Interviewer: What surface does this nanobody cover?

Designer: A patch of strands and adjoining helices on the double-stranded RNA-binding domain of Pseudomonas putida Ribonuclease 3. All structures and outcomes here are computed predictions, not laboratory measurements.

Interviewer: The target sequence is: DPKTRLQEFLQSRSCELPRYEVVDIQGEPHCRTFFVECEVVLLNNKSRGQGVSRRIAEQVAAASALIALGV

The starting nanobody, numbered sequentially rather than by an antibody scheme, is: QLQLQESGPGLVKPSETLSLTCTVSGGSIDFSFYVWGWIRQPPGKGLEWIGHIFFGEFTQYNPSLENRVTISVDTSKNQFSLKLSSVTAADTAVYYCARGTVIVSGSVRFDVRGQGTLVTVSS

Backbone model:
């Protein structure tokens, strides 16, 4: 679970937890795409993810943050 | 409707730098939920991933090419580019630019691709 991995990584660095925000939702009510930004203190820019639910979009944003961090 | 179009010289001399540009239309490259990448297909071989860039700054490159490849973005022109230095005949291929997304596993899945442009490395 990339959200858990990101949290554990940041805690190992004594950093605050990631912050997630839904910034856009597109599509029909039964087929929406959620767009999430994830703020990580160790990154200059927010990571991003999208998915069919807020949970999936947050997981993708966390996976993207891990990529950006090299972990 | 998103479209990607490769442009650049079709003939490059050995030891020089291959330089290609991908122009994006029907969507904004500044909308940073996507990954922008390059793939190629040498004659008679399968597709080979070159690399990609996301968030306008983070790159991942194929390890076999990483010391020769640079991918960059120009948001003002809605374009991204490939530079591949010190080319040889082995770099002759059809080059494609592509859009992809990060999936939960952390992998990138490309879902839109340009038509491709042949680059021949020859004296």
């Amino acid at each position: 679970d990339p959200k858990t991995r990101l949290q554990e990584f940041l805690q190992s660095r004594s950093c605050e937890l990631p912050r997630y925000e839904v910034v856009d939702i597109q599509g029909e009510p039964h087929c929406r795409t959620f767009f999430v930004e994830c703020e990580v203190v160790l990154l200059n820019n927010k990571s991003r993810g999208q998915g069919v639910s807020r949970r999936i979009a947050e997981q993708v944003a966390a996976a993207s943050a891990l990529i950006a961090l090299g972990v | 409707q998103l479209q990607l179009q490769e442009s650049g010289p079709g003939l490059v001399k050995p030891s020089e730098t291959l330089s290609l540009t991908c122009t994006v239309s029907g969507g904004s490259i500044d909308f940073s939920f996507y990954v922008w990448g390059w793939i190629r297909q040498p004659p008679g071989k399968g597709l080979e991933w070159i690399g990609h860039i996301f968030f306008g700054e983070f790159t991942q490159y194929n390890p076999s090419l990483e010391n020769r490849v640079t991918i960059s973005v120009d948001t003002s022109k809605n374009q991204f580019s490939l530079k591949l230095s010190s080319v040889t005949a082995a770099d002759t291929a059809v080059y494609y630019c592509a859009r992809g997304t990060v999936i939960v596993s952390g992998s990138v899945r490309f879902d839109v691709r340009g038509q491709g442009t042949l680059v021949t490395v020859s004296s």

Where do its binding loops sit?

Designer: In CDR1, F33 lies on the target's strands and S32 hydrogen-bonds to target R48. In CDR2, F54 and F58 meet target helix residues I67 and A68. In CDR3, V102 rests on target V60, and V104 on target P2 and Q59.

Interviewer: Each step mutates the current lead, the best nanobody so far. What does F33W do?

Designer: It ranks worse. The larger ring keeps target V23, F35, V36 and R48 and reaches E37, but loses G49 and the backbone hydrogen bond to Q50. Binder F31 also leaves target F35, so accommodating tryptophan may shift this version of the loop.

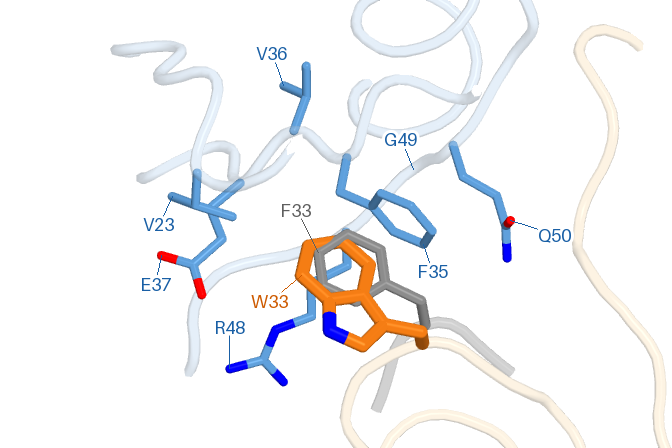
F33W is shown with target V23, F35, E37, R48 and Q50, the old side chain gray, the new orange and target residues blue. These views use one predicted model apiece and draw its polar contacts as dashes; the text follows the consensus of the predictions, so the two can differ.

Interviewer: And F33Y with I103F in CDR3?

Designer: The pair ranks far worse, with no reliable placement on the target. F33 was well seated, while I103 only grazed target V60 and A63. Either the added hydroxyl or the added bulk could be responsible.

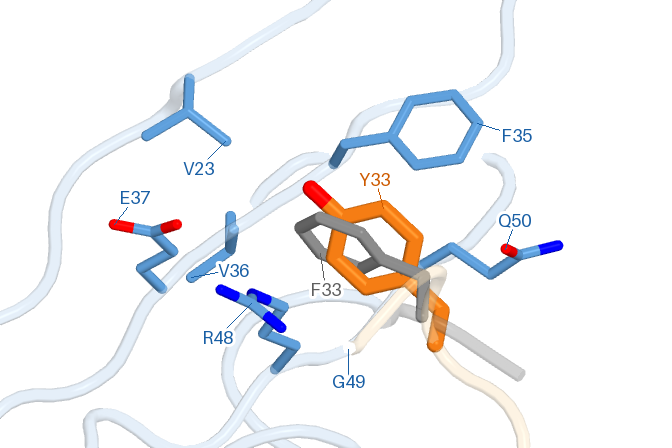
F33Y is shown with target V23, F35, V36, R48 and Q50.

Interviewer: What about R109T in CDR3?

Designer: The ranking is about the same. Neither side chain holds a target contact, which may be why removing the charge matters little.

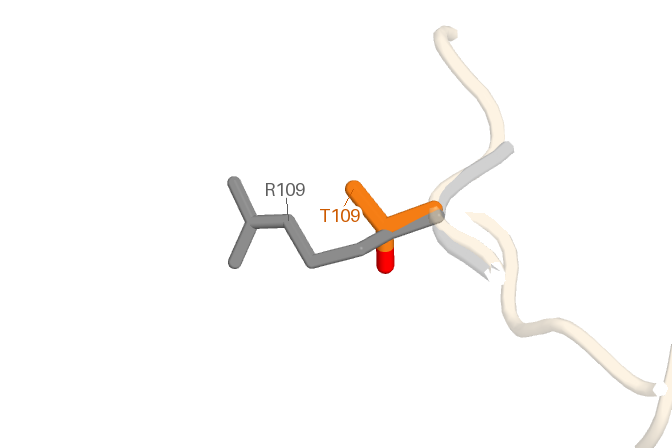
R109T is shown with no target residue close enough to draw.

Interviewer: How does F31N in CDR1 fare?

Designer: It outperforms the start in silico and becomes the current lead. Phenylalanine leaned on target F35, whereas the small, polar asparagine has no lasting partner. The contacts don't explain the gain.

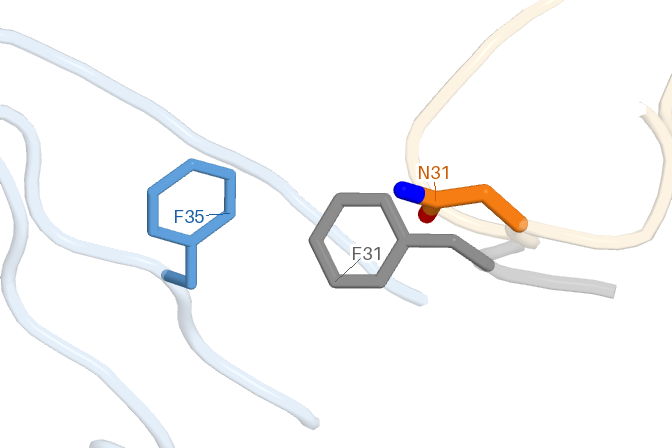
F31N is shown with target F35.

Interviewer: Suppose E57R and F58I in CDR2 come with V102L?

Designer: That ranks far worse, and its pose is uncertain. Beforehand, F58 met target A68, V102 met target V60 and I67, and E57 had no stable contact. Reversing a charge might hurt, but this step isolates none of the mutations.

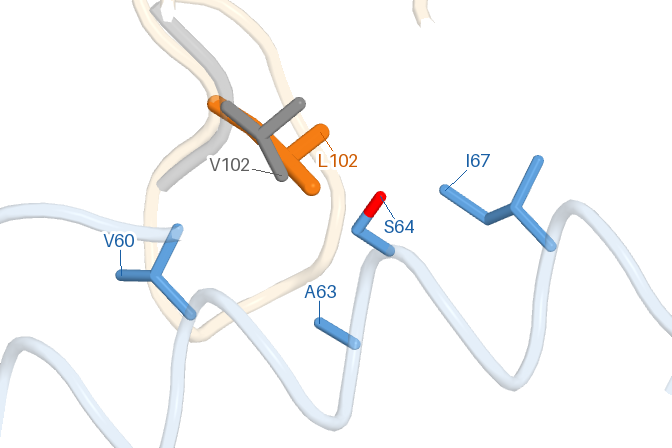
V102L is shown with target V60, A63, S64 and I67.

Interviewer: What of F33W with F55N and F58I in CDR2?

Designer: Together they rank better, and all three carry forward. W33 adds target E37 to the strand contacts, though the backbone bond to Q50 goes. I58 keeps target A68, and position 55 has no steady contact before or after. Binder F54 gains target S64, while binder S32 stops nestling against target R48. Tryptophan's broad face may suit the strands once its surroundings change, but the credit belongs to the combination.

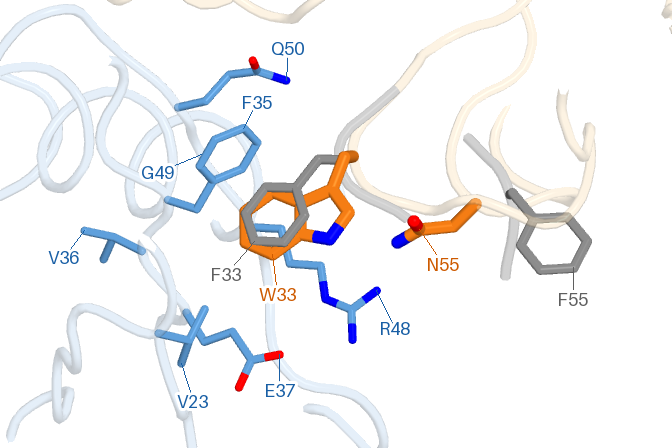
F33W and F55N are shown with target V23, F35, E37, R48 and Q50.

Interviewer: And Q60K in CDR2 with I103T?

Designer: They rank about level with the current lead, which stays. Binder position 60 loses its faint contact with target I67, and threonine skims target V60 and A63 as isoleucine did. Binder V104 slips off target P2 without evident cost.

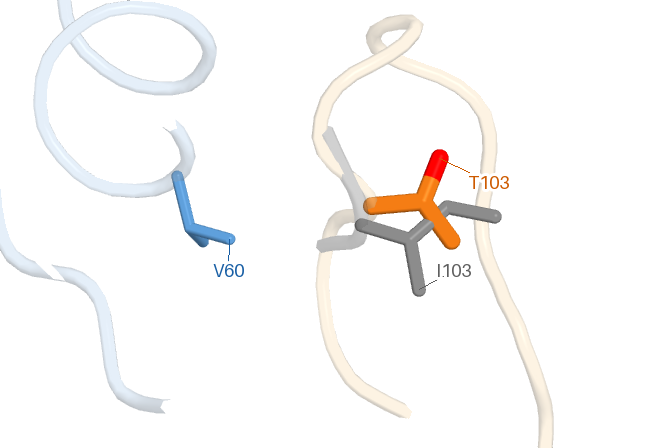
I103T is shown with target V60.

Interviewer: What does Q60K do alone?

Designer: The rank hardly moves. Glutamine only brushed target I67 and lysine finds no regular partner, suggesting a peripheral position.

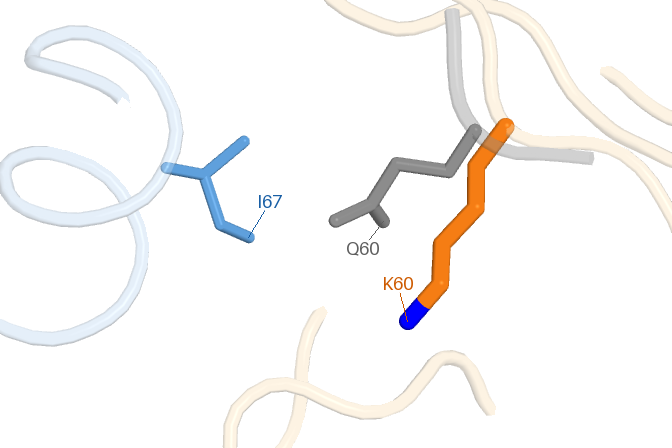
Q60K is shown with target I67.

Interviewer: How about W33D with V102M?

Designer: That underperforms heavily in silico, with no dependable pose. W33 covered the strands and V102 touched target V60 and I67. A small, charged aspartate probably cannot replace a ring on that largely nonpolar patch, though methionine may contribute to the drop.

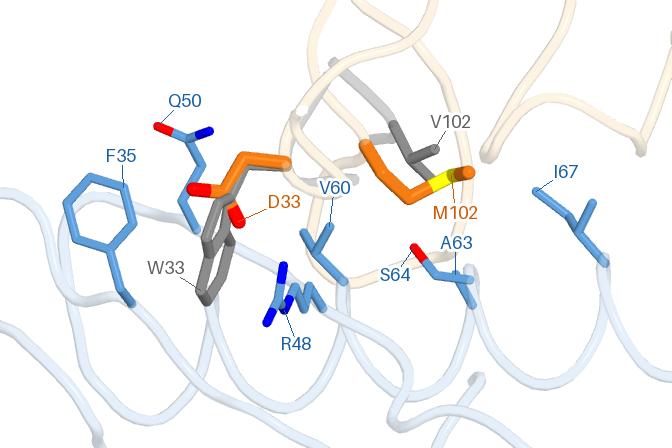
W33D and V102M are laid onto the earlier design's pose, with target F35, R48, Q50, V60 and I67.

Interviewer: What happens with T101I and V102L, both in CDR3?

Designer: They rank better and join the current lead. Threonine scarcely reached target Q50, whereas isoleucine lies against it. Leucine, a carbon longer than valine, keeps target V60 and I67 and adds A63 and S64. Fuller nonpolar packing plausibly helps, though neither mutation is isolated. Evidently leucine here can be tolerated, despite its earlier combination.

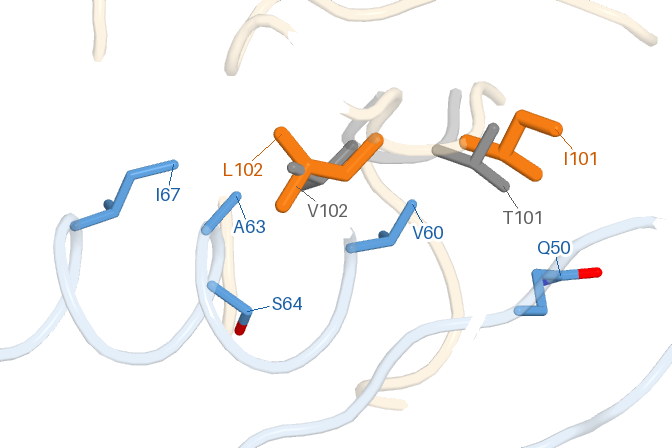
V102L and T101I are shown with target Q50, V60, A63, S64 and I67.

Interviewer: And S32K with G106N in CDR3?

Designer: This variant ranks far worse. Lysine lies against target R48 without serine's hydrogen bond, bringing like charges together. N106 presses on target I67, which glycine only grazed, and binder Q60 meets it too. I suspect the lost bond and repulsion, but replacing a flexible glycine could also strain CDR3.

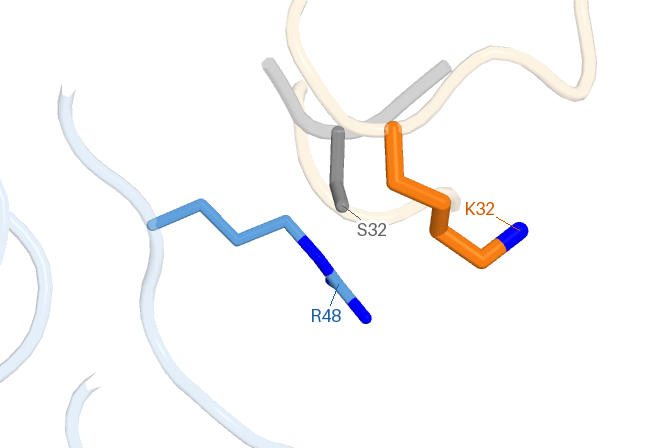
S32K is shown with target R48.

Interviewer: What if W33F and N55F restore two starting residues?

Designer: The design ranks far worse. F33 keeps the backbone bond to target Q50, which W33 also makes in the current lead, but loses target V23, V36 and E37. F55 gains target S64 where asparagine had no partner, and binder S32 settles against target R48. The restored rings may tilt the binder off part of the strands.

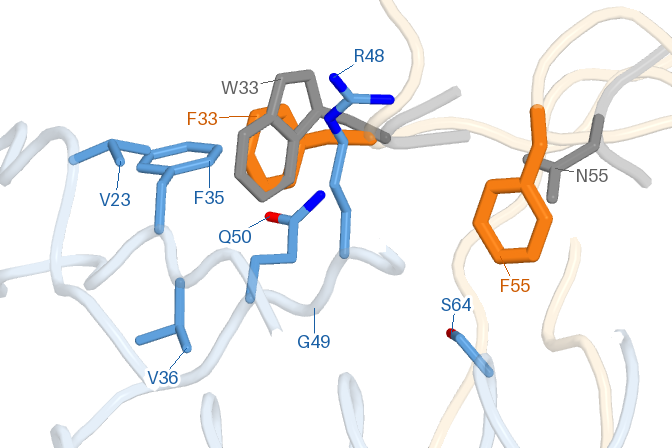
W33F and N55F are shown with target V23, F35, R48, Q50 and S64.

Interviewer: How does I101N compare?

Designer: It underperforms in silico. Asparagine hydrogen-bonds to target Q50 in place of isoleucine's packing. Polar groups must shed water to pair, so the new bond may not repay the lost nonpolar contact.

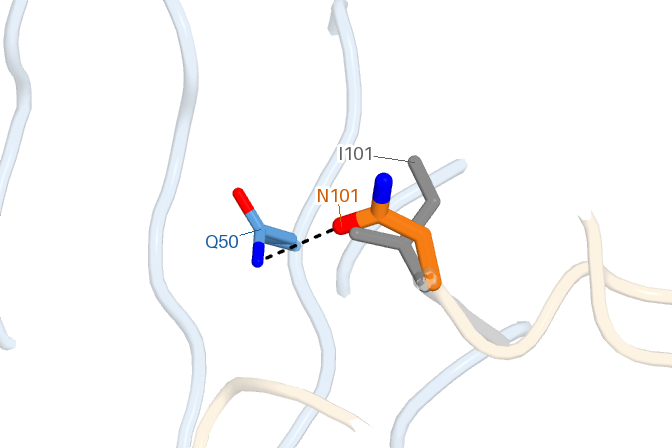
I101N is shown with target Q50.

Interviewer: And Q60K on this current lead?

Designer: Its rank is essentially unchanged. Neither glutamine nor lysine consistently reaches the target, and Q60 stays in the binder.

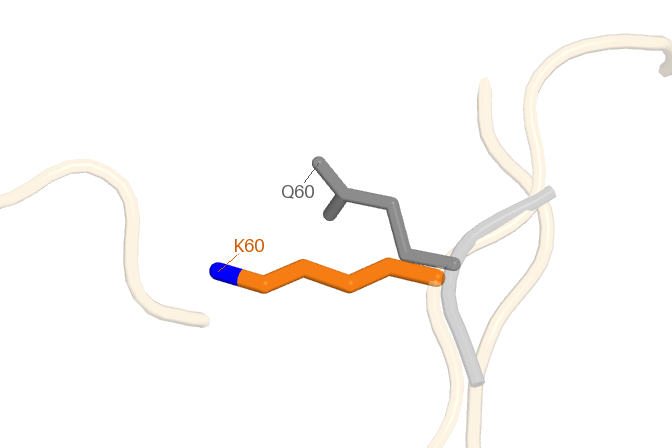
Q60K is shown with no target residue near enough to draw.

Interviewer: What does Y34R in CDR1 do?

Designer: It ranks far worse. Tyrosine lightly touched target F35 and Q50, and arginine brushes only Q50. However, binder W33 loses its backbone bond to target Q50 and binder L102 loses target A63, while binder S32 and Q60 settle against target R48 and I67. Tyrosine may therefore help position the residues that form the interface.

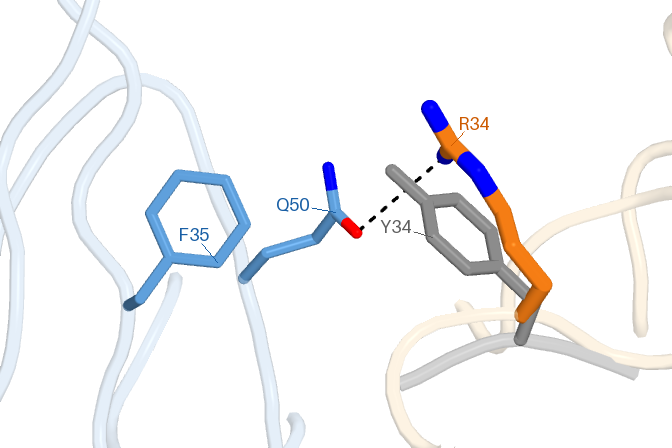
Y34R is shown with target F35 and Q50.

Interviewer: What about W33F with I103T?

Designer: That roughly ties, so the current lead stands. F33 retains all of tryptophan's contacts except target E37, T103 still skims target V60 and A63, and binder S32 gains packing against target R48. This hints that N55F, alone or through its pairing with W33F, drove the drop when both phenylalanines returned.

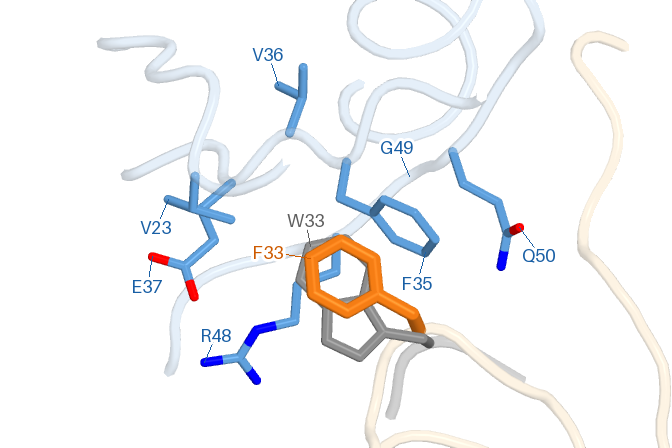
W33F is shown with target V23, F35, E37, R48 and Q50.

Interviewer: And W33L, I101R and I103L together?

Designer: They underperform by a wide margin in silico, leaving no trustworthy pose. The ring covering the strands and the isoleucine against target Q50 are both replaced. Those seem likelier causes than the change at lightly engaged position 103, but the effects can't be separated.

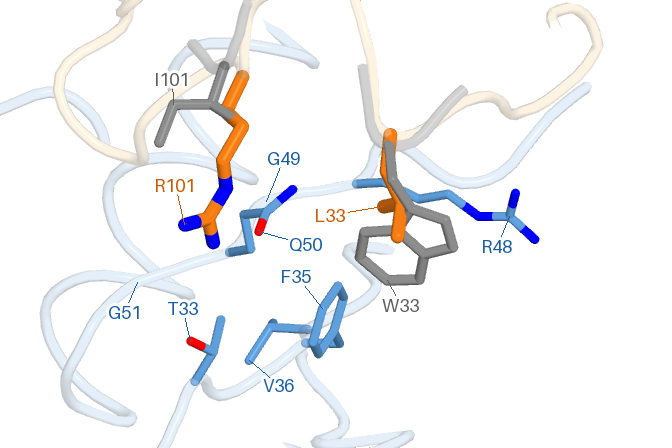
W33L and I101R are laid onto the earlier design's pose, with target F35, V36, R48, G49 and Q50.

Interviewer: Which design ranks best overall?

Designer: The one carrying F31N, F33W, F55N, F58I, T101I and V102L: QLQLQESGPGLVKPSETLSLTCTVSGGSIDNSWYVWGWIRQPPGKGLEWIGHIFNGEITQYNPSLENRVTISVDTSKNQFSLKLSSVTAADTAVYYCARGILIVSGSVRFDVRGQGTLVTVSS

It ranks far better than the start, and its predicted interface is moderately confident.

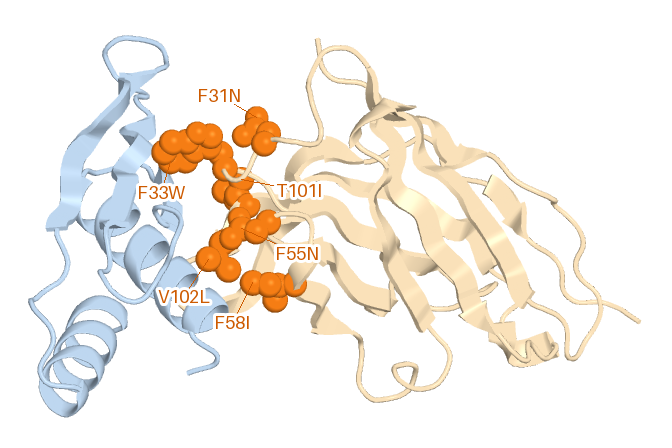
The whole final complex is shown with the target pale blue, the binder pale orange and side chains that differ from the start as orange spheres.

Interviewer: So what does this target want from a binder?

Designer: On the strands, the predictions favor tryptophan or phenylalanine at binder position 33, spread over target V23, F35, V36, R48 and G49, with a backbone bond to Q50. Which ring does better depends on the other residues. Beside it, they favor a small hydrogen-bonding serine at 32 for target R48, tyrosine at 34, and nonpolar isoleucine at 101 against target Q50.

On the helices, they favor nonpolar side chains: binder L102 across target V60, A63, S64 and I67, binder F54 on target S64 and I67, binder I58 on target A68, and binder V104 on target P2 and Q59.

Elsewhere in the binder, asparagine is preferred to phenylalanine at 31 and possibly 55, while Q60K, I103T and R109T make little difference. The predictions argue against arginine at 34 and asparagine at 101. Less certainly, since these come only in combinations, they disfavor lysine at 32 and aspartate, leucine or tyrosine at 33.